Biochemist: The starting design is a 92-residue minibinder against TsaE, a tRNA threonylcarbamoyladenosine biosynthesis protein from an Alphaproteobacteria bacterium.

Target: MIPAALEQISTNEAETEAFARDFARGGGAADVVCLRGGLGAGKSVFCRALIRCLCGLPDLEVPSPTFTLAQVYEGHPGQRFPIWHFDLYRLTSPEEIYEIGWEEALGQALVLIEWPERLGALLPSRRTDVTLTSVPGQANHRQIRIERHE

Starting binder: MNPDDPSNVPAIPVDEDDEDLSEDVRDVVRQVLAIPPEDYLVAVIIKLNGRYQRGHQFDLKPPSSSSPRRYIIFESDDGRLYLLIDPDEARR

Predicted structure:
Amino acid sequence: MIPAALEQISTNEAETEAFARDFARGGGAADVVCLRGGLGAGKSVFCRALIRCLCGLPDLEVPSPTFTLAQVYEGHPGQRFPIWHFDLYRLTSPEEIYEIGWEEALGQALVLIEWPERLGALLPSRRTDVTLTSVPGQANHRQIRIERHE
Amino acid sequence: MNPDDPSNVPAIPVDEDDEDLSEDVRDVVRQVLAIPPEDYLVAVIIKLNGRYQRGHQFDLKPPSSSSPRRYIIFESDDGRLYLLIDPDEARR
């Protein structure tokens, strides 16, 4: 059972990856996961490990969605449900998300969202927030906070 | 040029015999054409010329580069394949 809020410290990328893999085992289809944290806080490390684990492909190239609006992972051996990874930095209005597969993803896929603030009122109330922040004085350490909203 | 506007990114028709394409582009086209569809691991959605396109993303090494670069292949409404080069990668 995962509590409504969970915090722990990761001391390096390998520990962040291990946390992401453990999170993956507790997650499922229809989950909405919002990724929060500053630049360089480890969001890409977390996302890459999570996607690799859920796809069953430990060497999968998982590029950061910088130019693309959505990246979709489905149909891989061992994969139990689709994964939709949205980067909403370039979203021009919240309604644009309907043009890039929002309704197709909701309820059927694990949905990962970077820049969830861009959704405004469309942000699902039922979601999990994963926040990664740097630990002052500890360059490789990250505070990872998981908050579930039901 | 607004690098944050995907509609400004040029799309190149996929034609490995096109003499106007650079050697890097022709080689990348050959690499994509050699990949079986079951190895298309990353599907993407992009916005191009006011339209949303579905395609696939690949990290491939062109002959002139020592490291992989990001490419997107998509089929437009006319049924032709197009190659999209990441705008930041095109400057290198």
């Amino acid at each position: 059972m995962i509590p409504a809020a969970l915090e722990q410290i990761s001391t390096n990328e390998a520990e962040t990856e291990a946390f992401a893999r453990d999170f993956a085992r507790g997650g499922g289809a229809a989950d909405v996961v919002c990724l929060r944290g500053g630049l360089g806080a480890g969001k890409s490390v977390f996302c890459r490990a999570l996607i690799r684990c859920l796809c069953g492909l430990p060497d999968l190239e998982v590029p950061s969605p910088t130019f693309t609006l959505a990246q979709v992972y489905e149909g891989h051996p061992g994969q139990r449900f689709p994964i939709w990874h949205f980067d909403l930095y370039r979203l021009t209005s919240p309604e644009e998300i309907y043009e890039i597969g929002w309704e197709e993803a909701l309820g059927q896929a694990l949905v990962l969202i970077e820049w969830p603030e861009r959704l405004g009122a469309l942000l699902p109330s039922r979601r999990t927030d994963v926040t990664l922040t740097s630990v002052p004085g500890q360059a490789n350490h990250r505070q990872i906070r998981i908050e579930r909203h039901e | 040029m607004n690098p944050d506007d995907p509609s400004n990114v040029p799309a190149i028709p996929v034609d490995e015999d096109d003499e106007d394409l650079s050697e890097d582009v022709r080689d990348v086209v050959r690499q994509v054409l050699a990949i079986p569809p079951e190895d298309y691991l990353v599907a993407v959605i992009i916005k191009l010329n006011g339209r949303y396109q579905r395609g696939h993303q690949f990290d491939l090494k062109p002959p002139s580069s020592s490291s992989p670069r990001r490419y997107i292949i998509f089929e437009s409404d006319d049924g032709r394949l197009y190659l999209l080069i990441d705008p930041d990668e095109a400057r290198r």

How does it sit?

Structural biologist: The binder strand around Ile45 pairs with the target strand spanning Leu69 to Val72. Several nonpolar binder residues surround target Phe67, while binder Tyr52 and Arg54 meet an acidic helical patch. All structures and outcomes here are computed, so they are plausible guesses rather than measurements.

Biochemist: Binder Gln57 rests on target Pro63, and binder Asp59 lies near target Glu61. What about Gln57 to Leu with Asp59 to Asn?

Structural biologist: The pair is predicted to be strongly beneficial, and this becomes the working design. Leu57 covers target Pro63 and Thr68, while Asn59 removes a like-charge pairing. Better packing, less repulsion or both could explain it.

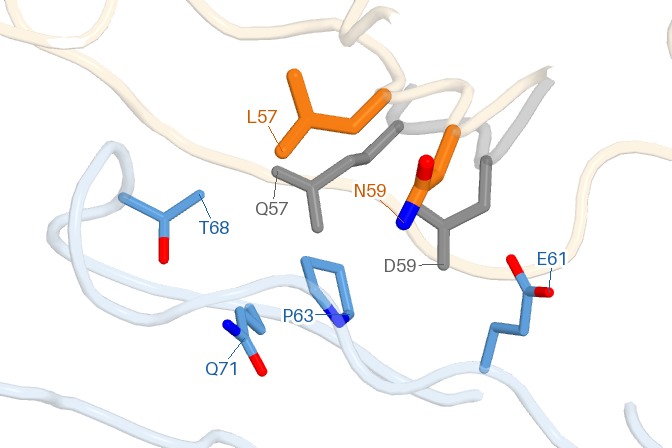
Gln57 to Leu and Asp59 to Asn (old side chains gray, new orange) beside target Glu61, Pro63, Thr68 and Gln71 (blue). Dashes in these pictures mark polar contacts in a single prediction; the text counts only contacts that most of the models share.

Biochemist: And Arg70 to His with Ile85 to Val? The old residues now only graze target Glu61 and Phe67, respectively.

Structural biologist: That is predicted to be neutral, so the working design stands. His70 has no lasting contact and Val85 remains peripheral, suggesting little is at stake.

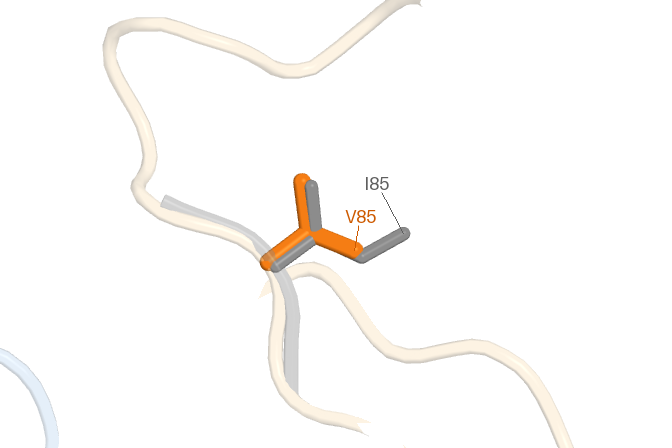
Ile85 to Val, with no target residue near enough to show.

Biochemist: Consider Ala43 to Asp, Ile45 to Met and Pro87 to Lys. Ala43 pairs with the backbone of target Val72, Ile45 nestles against target Ala70, Trp84 and Ile100, and Pro87 skims target Thr66 and Arg90.

Structural biologist: The design is level by the score and is not kept. Met45 preserves the nonpolar contacts, so it apparently fits. Asp43 adds packing against target Val72 but approaches target Glu74, effects that may cancel.

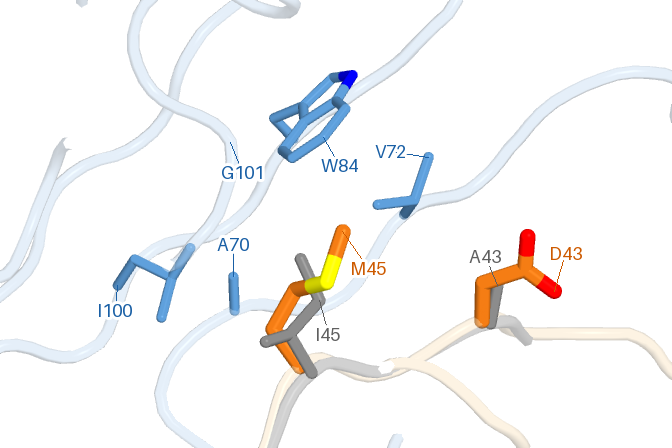
Ile45 to Met and Ala43 to Asp, with target Ala70, Val72, Trp84 and Ile100.

Biochemist: What of Asp5 to Thr, Ile45 to Ser and Leu57 to Gly? Asp5 brushes target Thr92, Ile45 occupies the target's Trp84 patch, and Leu57 covers its Pro63 and Thr68.

Structural biologist: Together they are computed to be highly unfavorable. Ser45 loses packing against target Ala70 and Trp84 and a backbone bond to target Leu69, while Gly57 hardly reaches the surface. Stripping two hydrophobic contacts is the likely cause.

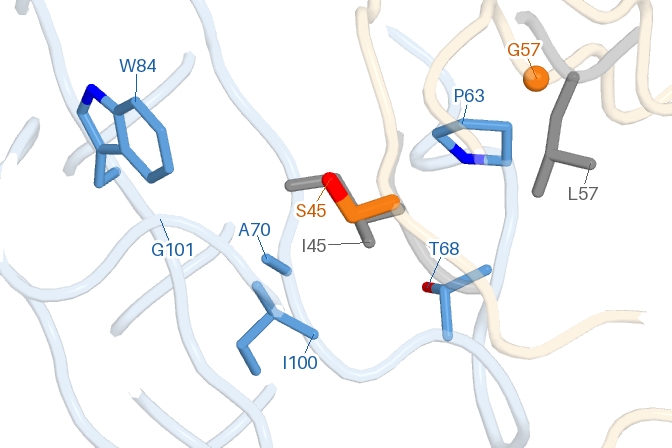
Ile45 to Ser and Leu57 to Gly, with target Pro63, Thr68, Trp84 and Ile100.

Biochemist: Binder Val44 lies against target Thr68 and Gln71, and binder Asp86 just reaches target Phe67. How do Val44 to Ile and Asp86 to Glu fare?

Structural biologist: That design is inferior by the score. Ile44 trades target Thr68 for Leu69, and Glu86 stays marginal. The larger side chain may fit the strand pairing less well.

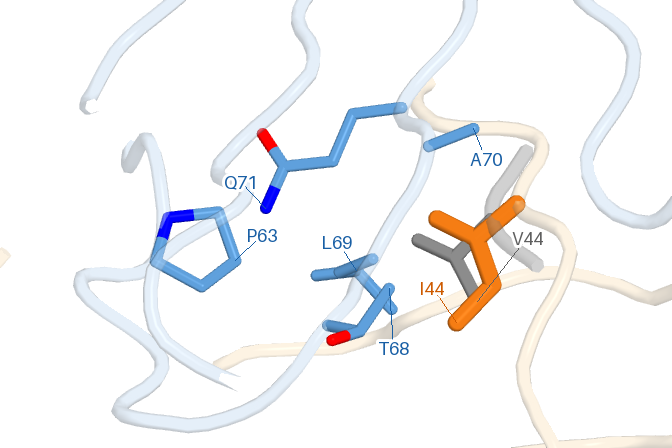
Val44 to Ile, with target Thr68, Leu69 and Gln71.

Biochemist: And Asp5 to Thr with Lys47 to Leu? Asp5 grazes target Thr92, and Lys47 grazes target Leu69 and Glu96.

Structural biologist: They are predicted to be deleterious. Leu47 no longer reaches target Glu96, and binder Pro6 and Ser7 let go of target Arg90. Losing a positive charge near the acidic patch may contribute.

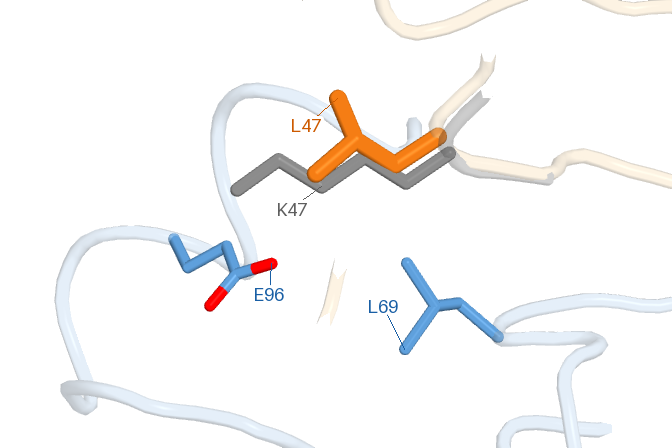
Lys47 to Leu, with target Leu69 and Glu96.

Biochemist: Take Val42 to Leu and Pro87 to Phe. Val42 sits on target Pro63 and Tyr73, while Pro87 skims target Thr66 and Arg90.

Structural biologist: This is computed to be unfavorable. Leu42 adds target Gln71 and Phe87 meets target Phe67, so the contacts do not explain the decline.

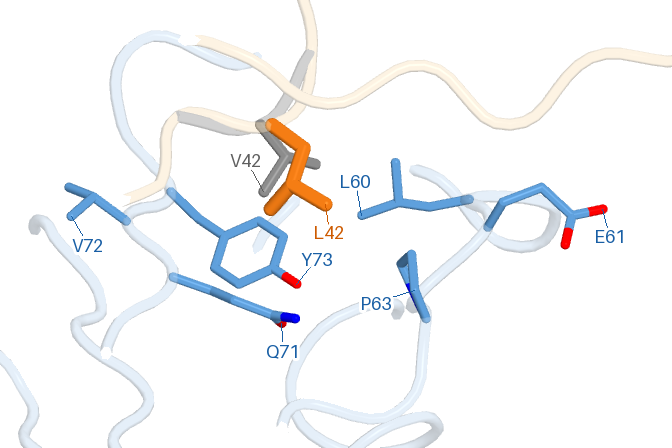
Val42 to Leu, with target Pro63, Gln71 and Tyr73.

Biochemist: What about Ser7 to Pro, Lys47 to Gly and Pro87 to Lys? Ser7 leans on target Arg90, and the others make only glancing contacts.

Structural biologist: By the score, it is inferior. Pro7 adds target Leu69, but binder Pro6 loses its hydrogen bond to target Arg90, and binder Tyr52 its packing against target Glu96. Glycine may also loosen the binder strand.

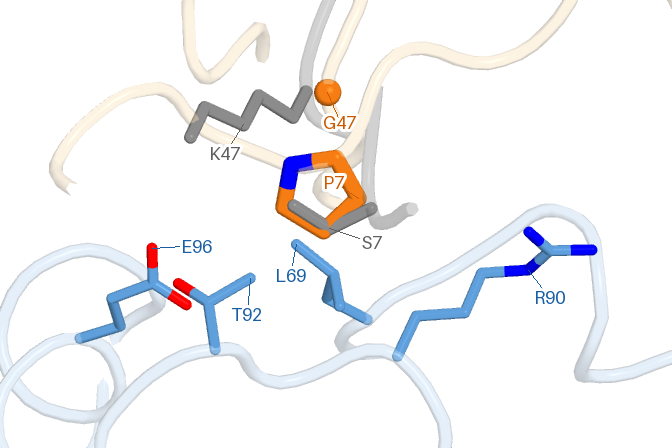
Ser7 to Pro and Lys47 to Gly, with target Leu69, Arg90 and Glu96.

Biochemist: How about Val9 to Thr, Ala43 to Arg and Ile45 to Thr? The old residues meet the target's Phe67, Val72 backbone and Trp84 patch, respectively.

Structural biologist: The combination is predicted to be deleterious. Arg43 gains salt bridges to target Glu74 and Glu104, but Thr9 leaves target Phe67 and Thr45 stops packing against target Ala70 and Trp84. The hydrophobic losses probably outweigh the new charge pairs.

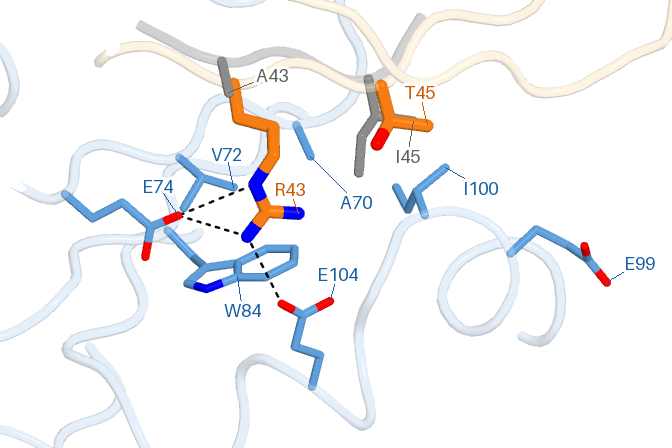
Ile45 to Thr and Ala43 to Arg, with target Ala70, Glu74, Trp84 and Glu104.

Biochemist: And Ser7 to Glu, Leu41 to Phe and Leu84 to Phe? Ser7 touches target Arg90, Leu41 target Leu60 and His76, and Leu84 target Phe67.

Structural biologist: These are computed to be unfavorable. Both phenylalanines retain the contacts, and Phe41 adds the target's own Leu57. However, Glu7 disengages and binder Pro6 loses its bond to target Arg90, so that loop may be responsible.

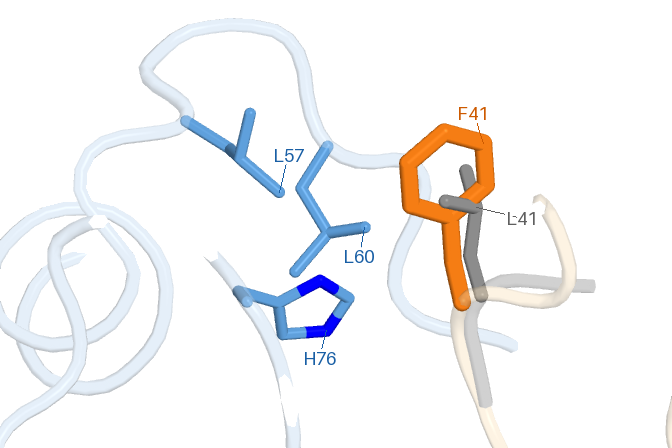
Leu41 to Phe, with target Leu57, Leu60 and His76.

Biochemist: Consider Gln31 to Arg, Ala43 to Lys and Ile72 to Thr. Gln31 has no stable target partner, Ala43 pairs with target Val72, and Ile72 touches target Phe67.

Structural biologist: This is superior by the score and becomes the working design. Lys43 keeps the backbone bond and forms a salt bridge with target Glu74, a plausible contributor, though no design isolates it. Thr72 still meets target Phe67, and Arg31 stays off the interface.

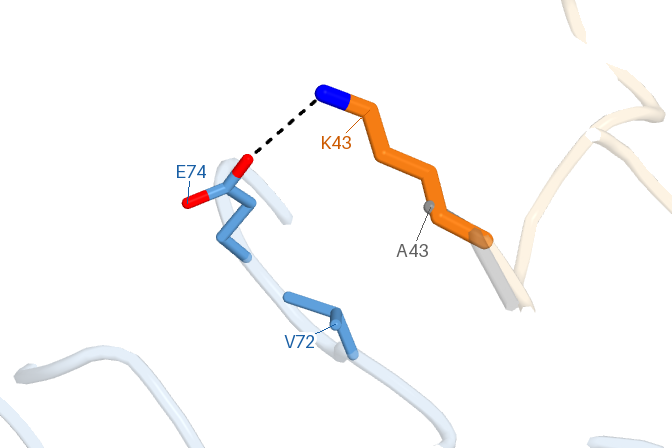
Ala43 to Lys, with target Val72 and Glu74.

Biochemist: What of Val42 to Ile, Ile85 to Phe and Pro87 to Lys? Val42 covers target Pro63 and Tyr73, Ile85 grazes target Phe67, and Pro87 now rests on target Phe67 and Arg90.

Structural biologist: They are predicted to be deleterious. Ile42 adds target Leu60 and Phe85 stays marginal, but Lys87 gives up the proline's packing, which may be the cost.

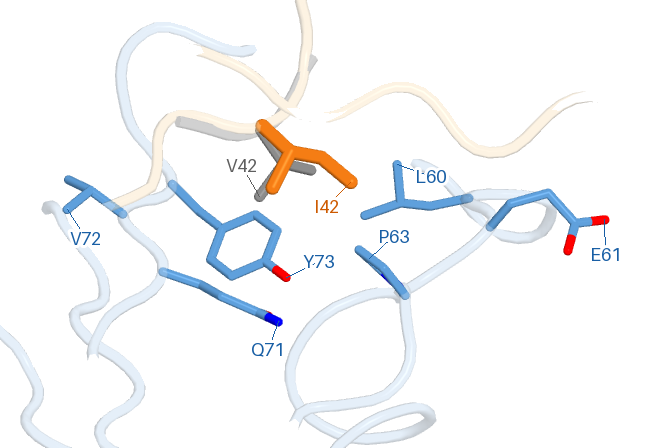
Val42 to Ile, with target Leu60, Pro63 and Tyr73.

Biochemist: And Val44 to Thr, Ile45 to Gln and Ile85 to Ser? Val44 touches target Thr68, Ile45 holds the target's strand and Trp84 patch, and Ile85 brushes target Phe67.

Structural biologist: That design is far inferior by the score. Thr44 gains a hydrogen bond, but Gln45 loses the backbone bonds to target Leu69 and Ala70, retaining only target Ile100. Binder Arg54 also loses its salt bridge. A polar side chain in this greasy patch probably unsettles the pairing.

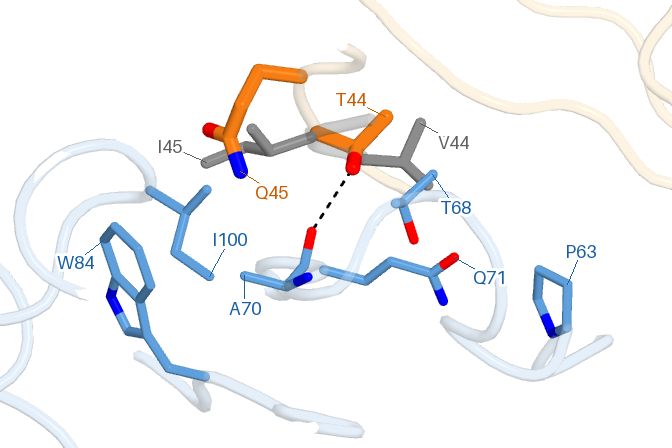
Ile45 to Gln and Val44 to Thr, with target Thr68, Ala70, Trp84 and Ile100.

Biochemist: How about Ala11 to Gly, Asp27 to Glu and Leu57 to Ile? Only Leu57 has a steady contact, currently target Thr68.

Structural biologist: The set is computed to be favorable and joins the working design. Ile57 lies against target Pro63 and Phe67, and binder Ser7 picks up target Leu69. Isoleucine's branching may suit those rings, though the other mutations could act indirectly.

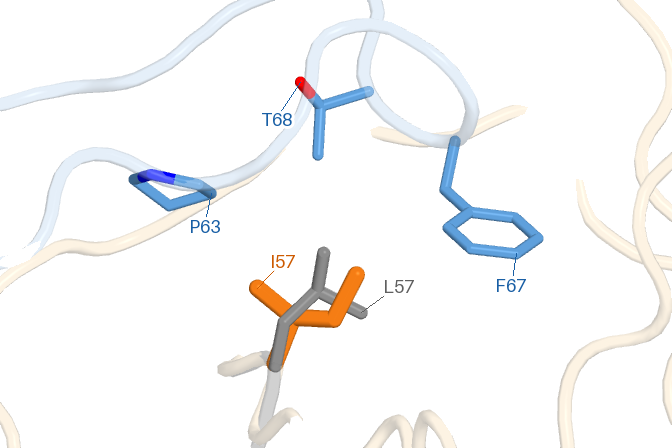
Leu57 to Ile, with target Pro63, Phe67 and Thr68.

Biochemist: Take Leu41 to Thr and Val42 to Met. Leu41 contacts target Leu60 and His76, and Val42 target Pro63 and Tyr73.

Structural biologist: The pair is predicted to be deleterious. Thr41 loses both packing and a hydrogen bond with target His76, while Met42 swaps target Tyr73 for Glu61. This edge probably loses hydrophobic cover.

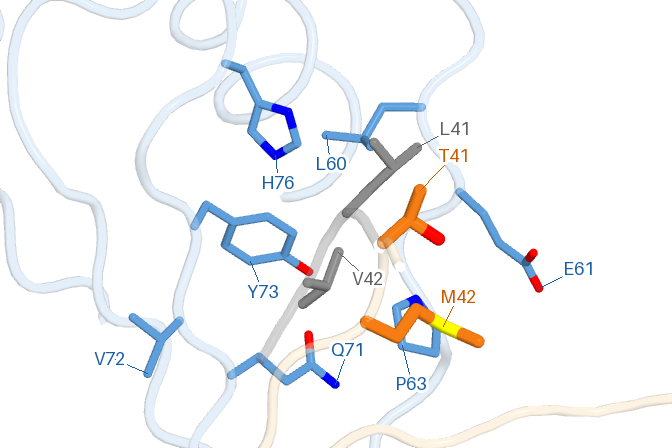
Val42 to Met and Leu41 to Thr, with target Leu60, Glu61, Tyr73 and His76.

Biochemist: And Ile46 to Val, Tyr52 to Asp and Thr72 to Ser? Ile46 touches target Thr68, and Thr72 target Phe67. Tyr52 lies across target Glu96, Glu99 and Ile100, hydrogen bonding to the first.

Structural biologist: This is computed to be unfavorable. Val46 and Ser72 keep their partners, but Asp52 loses the tyrosine's contacts and puts negative charge beside target Glu99, the likeliest cause.

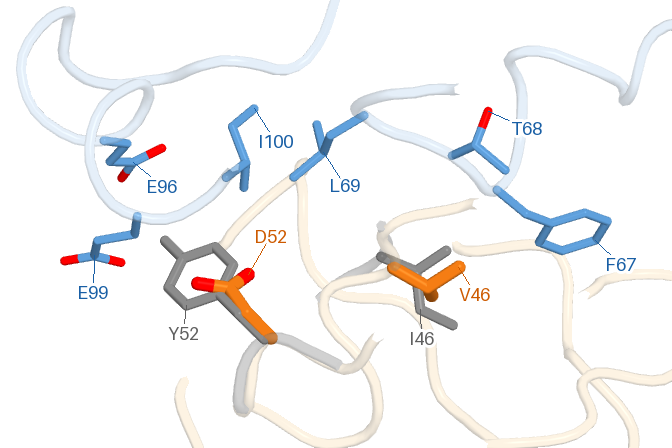
Tyr52 to Asp and Ile46 to Val, with target Thr68, Glu96, Glu99 and Ile100.

Biochemist: Which design is best overall?

Structural biologist: The one carrying Ala11 to Gly, Asp27 to Glu, Gln31 to Arg, Ala43 to Lys, Gln57 to Ile, Asp59 to Asn and Ile72 to Thr. It is far superior to the start by the score, with a confidently predicted interface.

Final binder: MNPDDPSNVPGIPVDEDDEDLSEDVREVVRRVLAIPPEDYLVKVIIKLNGRYQRGHIFNLKPPSSSSPRRYTIFESDDGRLYLLIDPDEARR

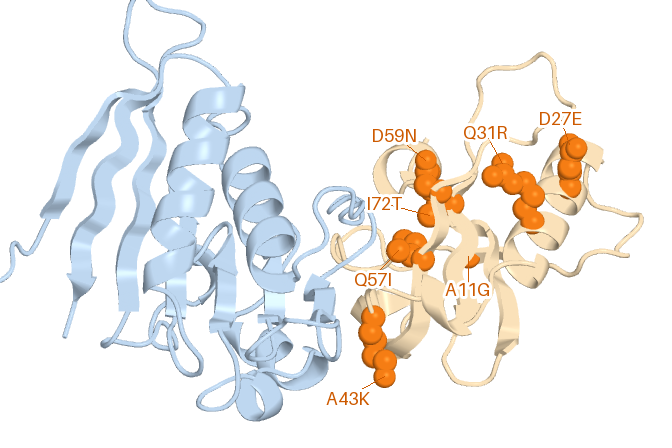
The final complex, with the target pale blue, the binder pale orange and side chains that differ from the start as orange spheres.

Biochemist: So what does this target want from a binder?

Structural biologist: The predictions favor strand pairing through binder positions 43 and 45, with a sizable nonpolar side chain at 45, Ile or apparently Met, against target Ala70, Trp84 and Ile100. They favor Ile or Leu at binder position 57 near target Pro63, and retaining binder Leu41, Val42 and Val44, with binder Val9 and Leu84 around target Phe67.

Facing the target's glutamates, they favor binder Tyr52 and Arg54, probably Lys47, and perhaps a neutral residue at 59 and Lys43, although the latter's salt bridge is absent from the final model. They argue against polar residues at binder position 45, glycine at 57, an acid at 52 and extra bulk at 42 or 44. Because the mutations come in groups, each preference remains an inference.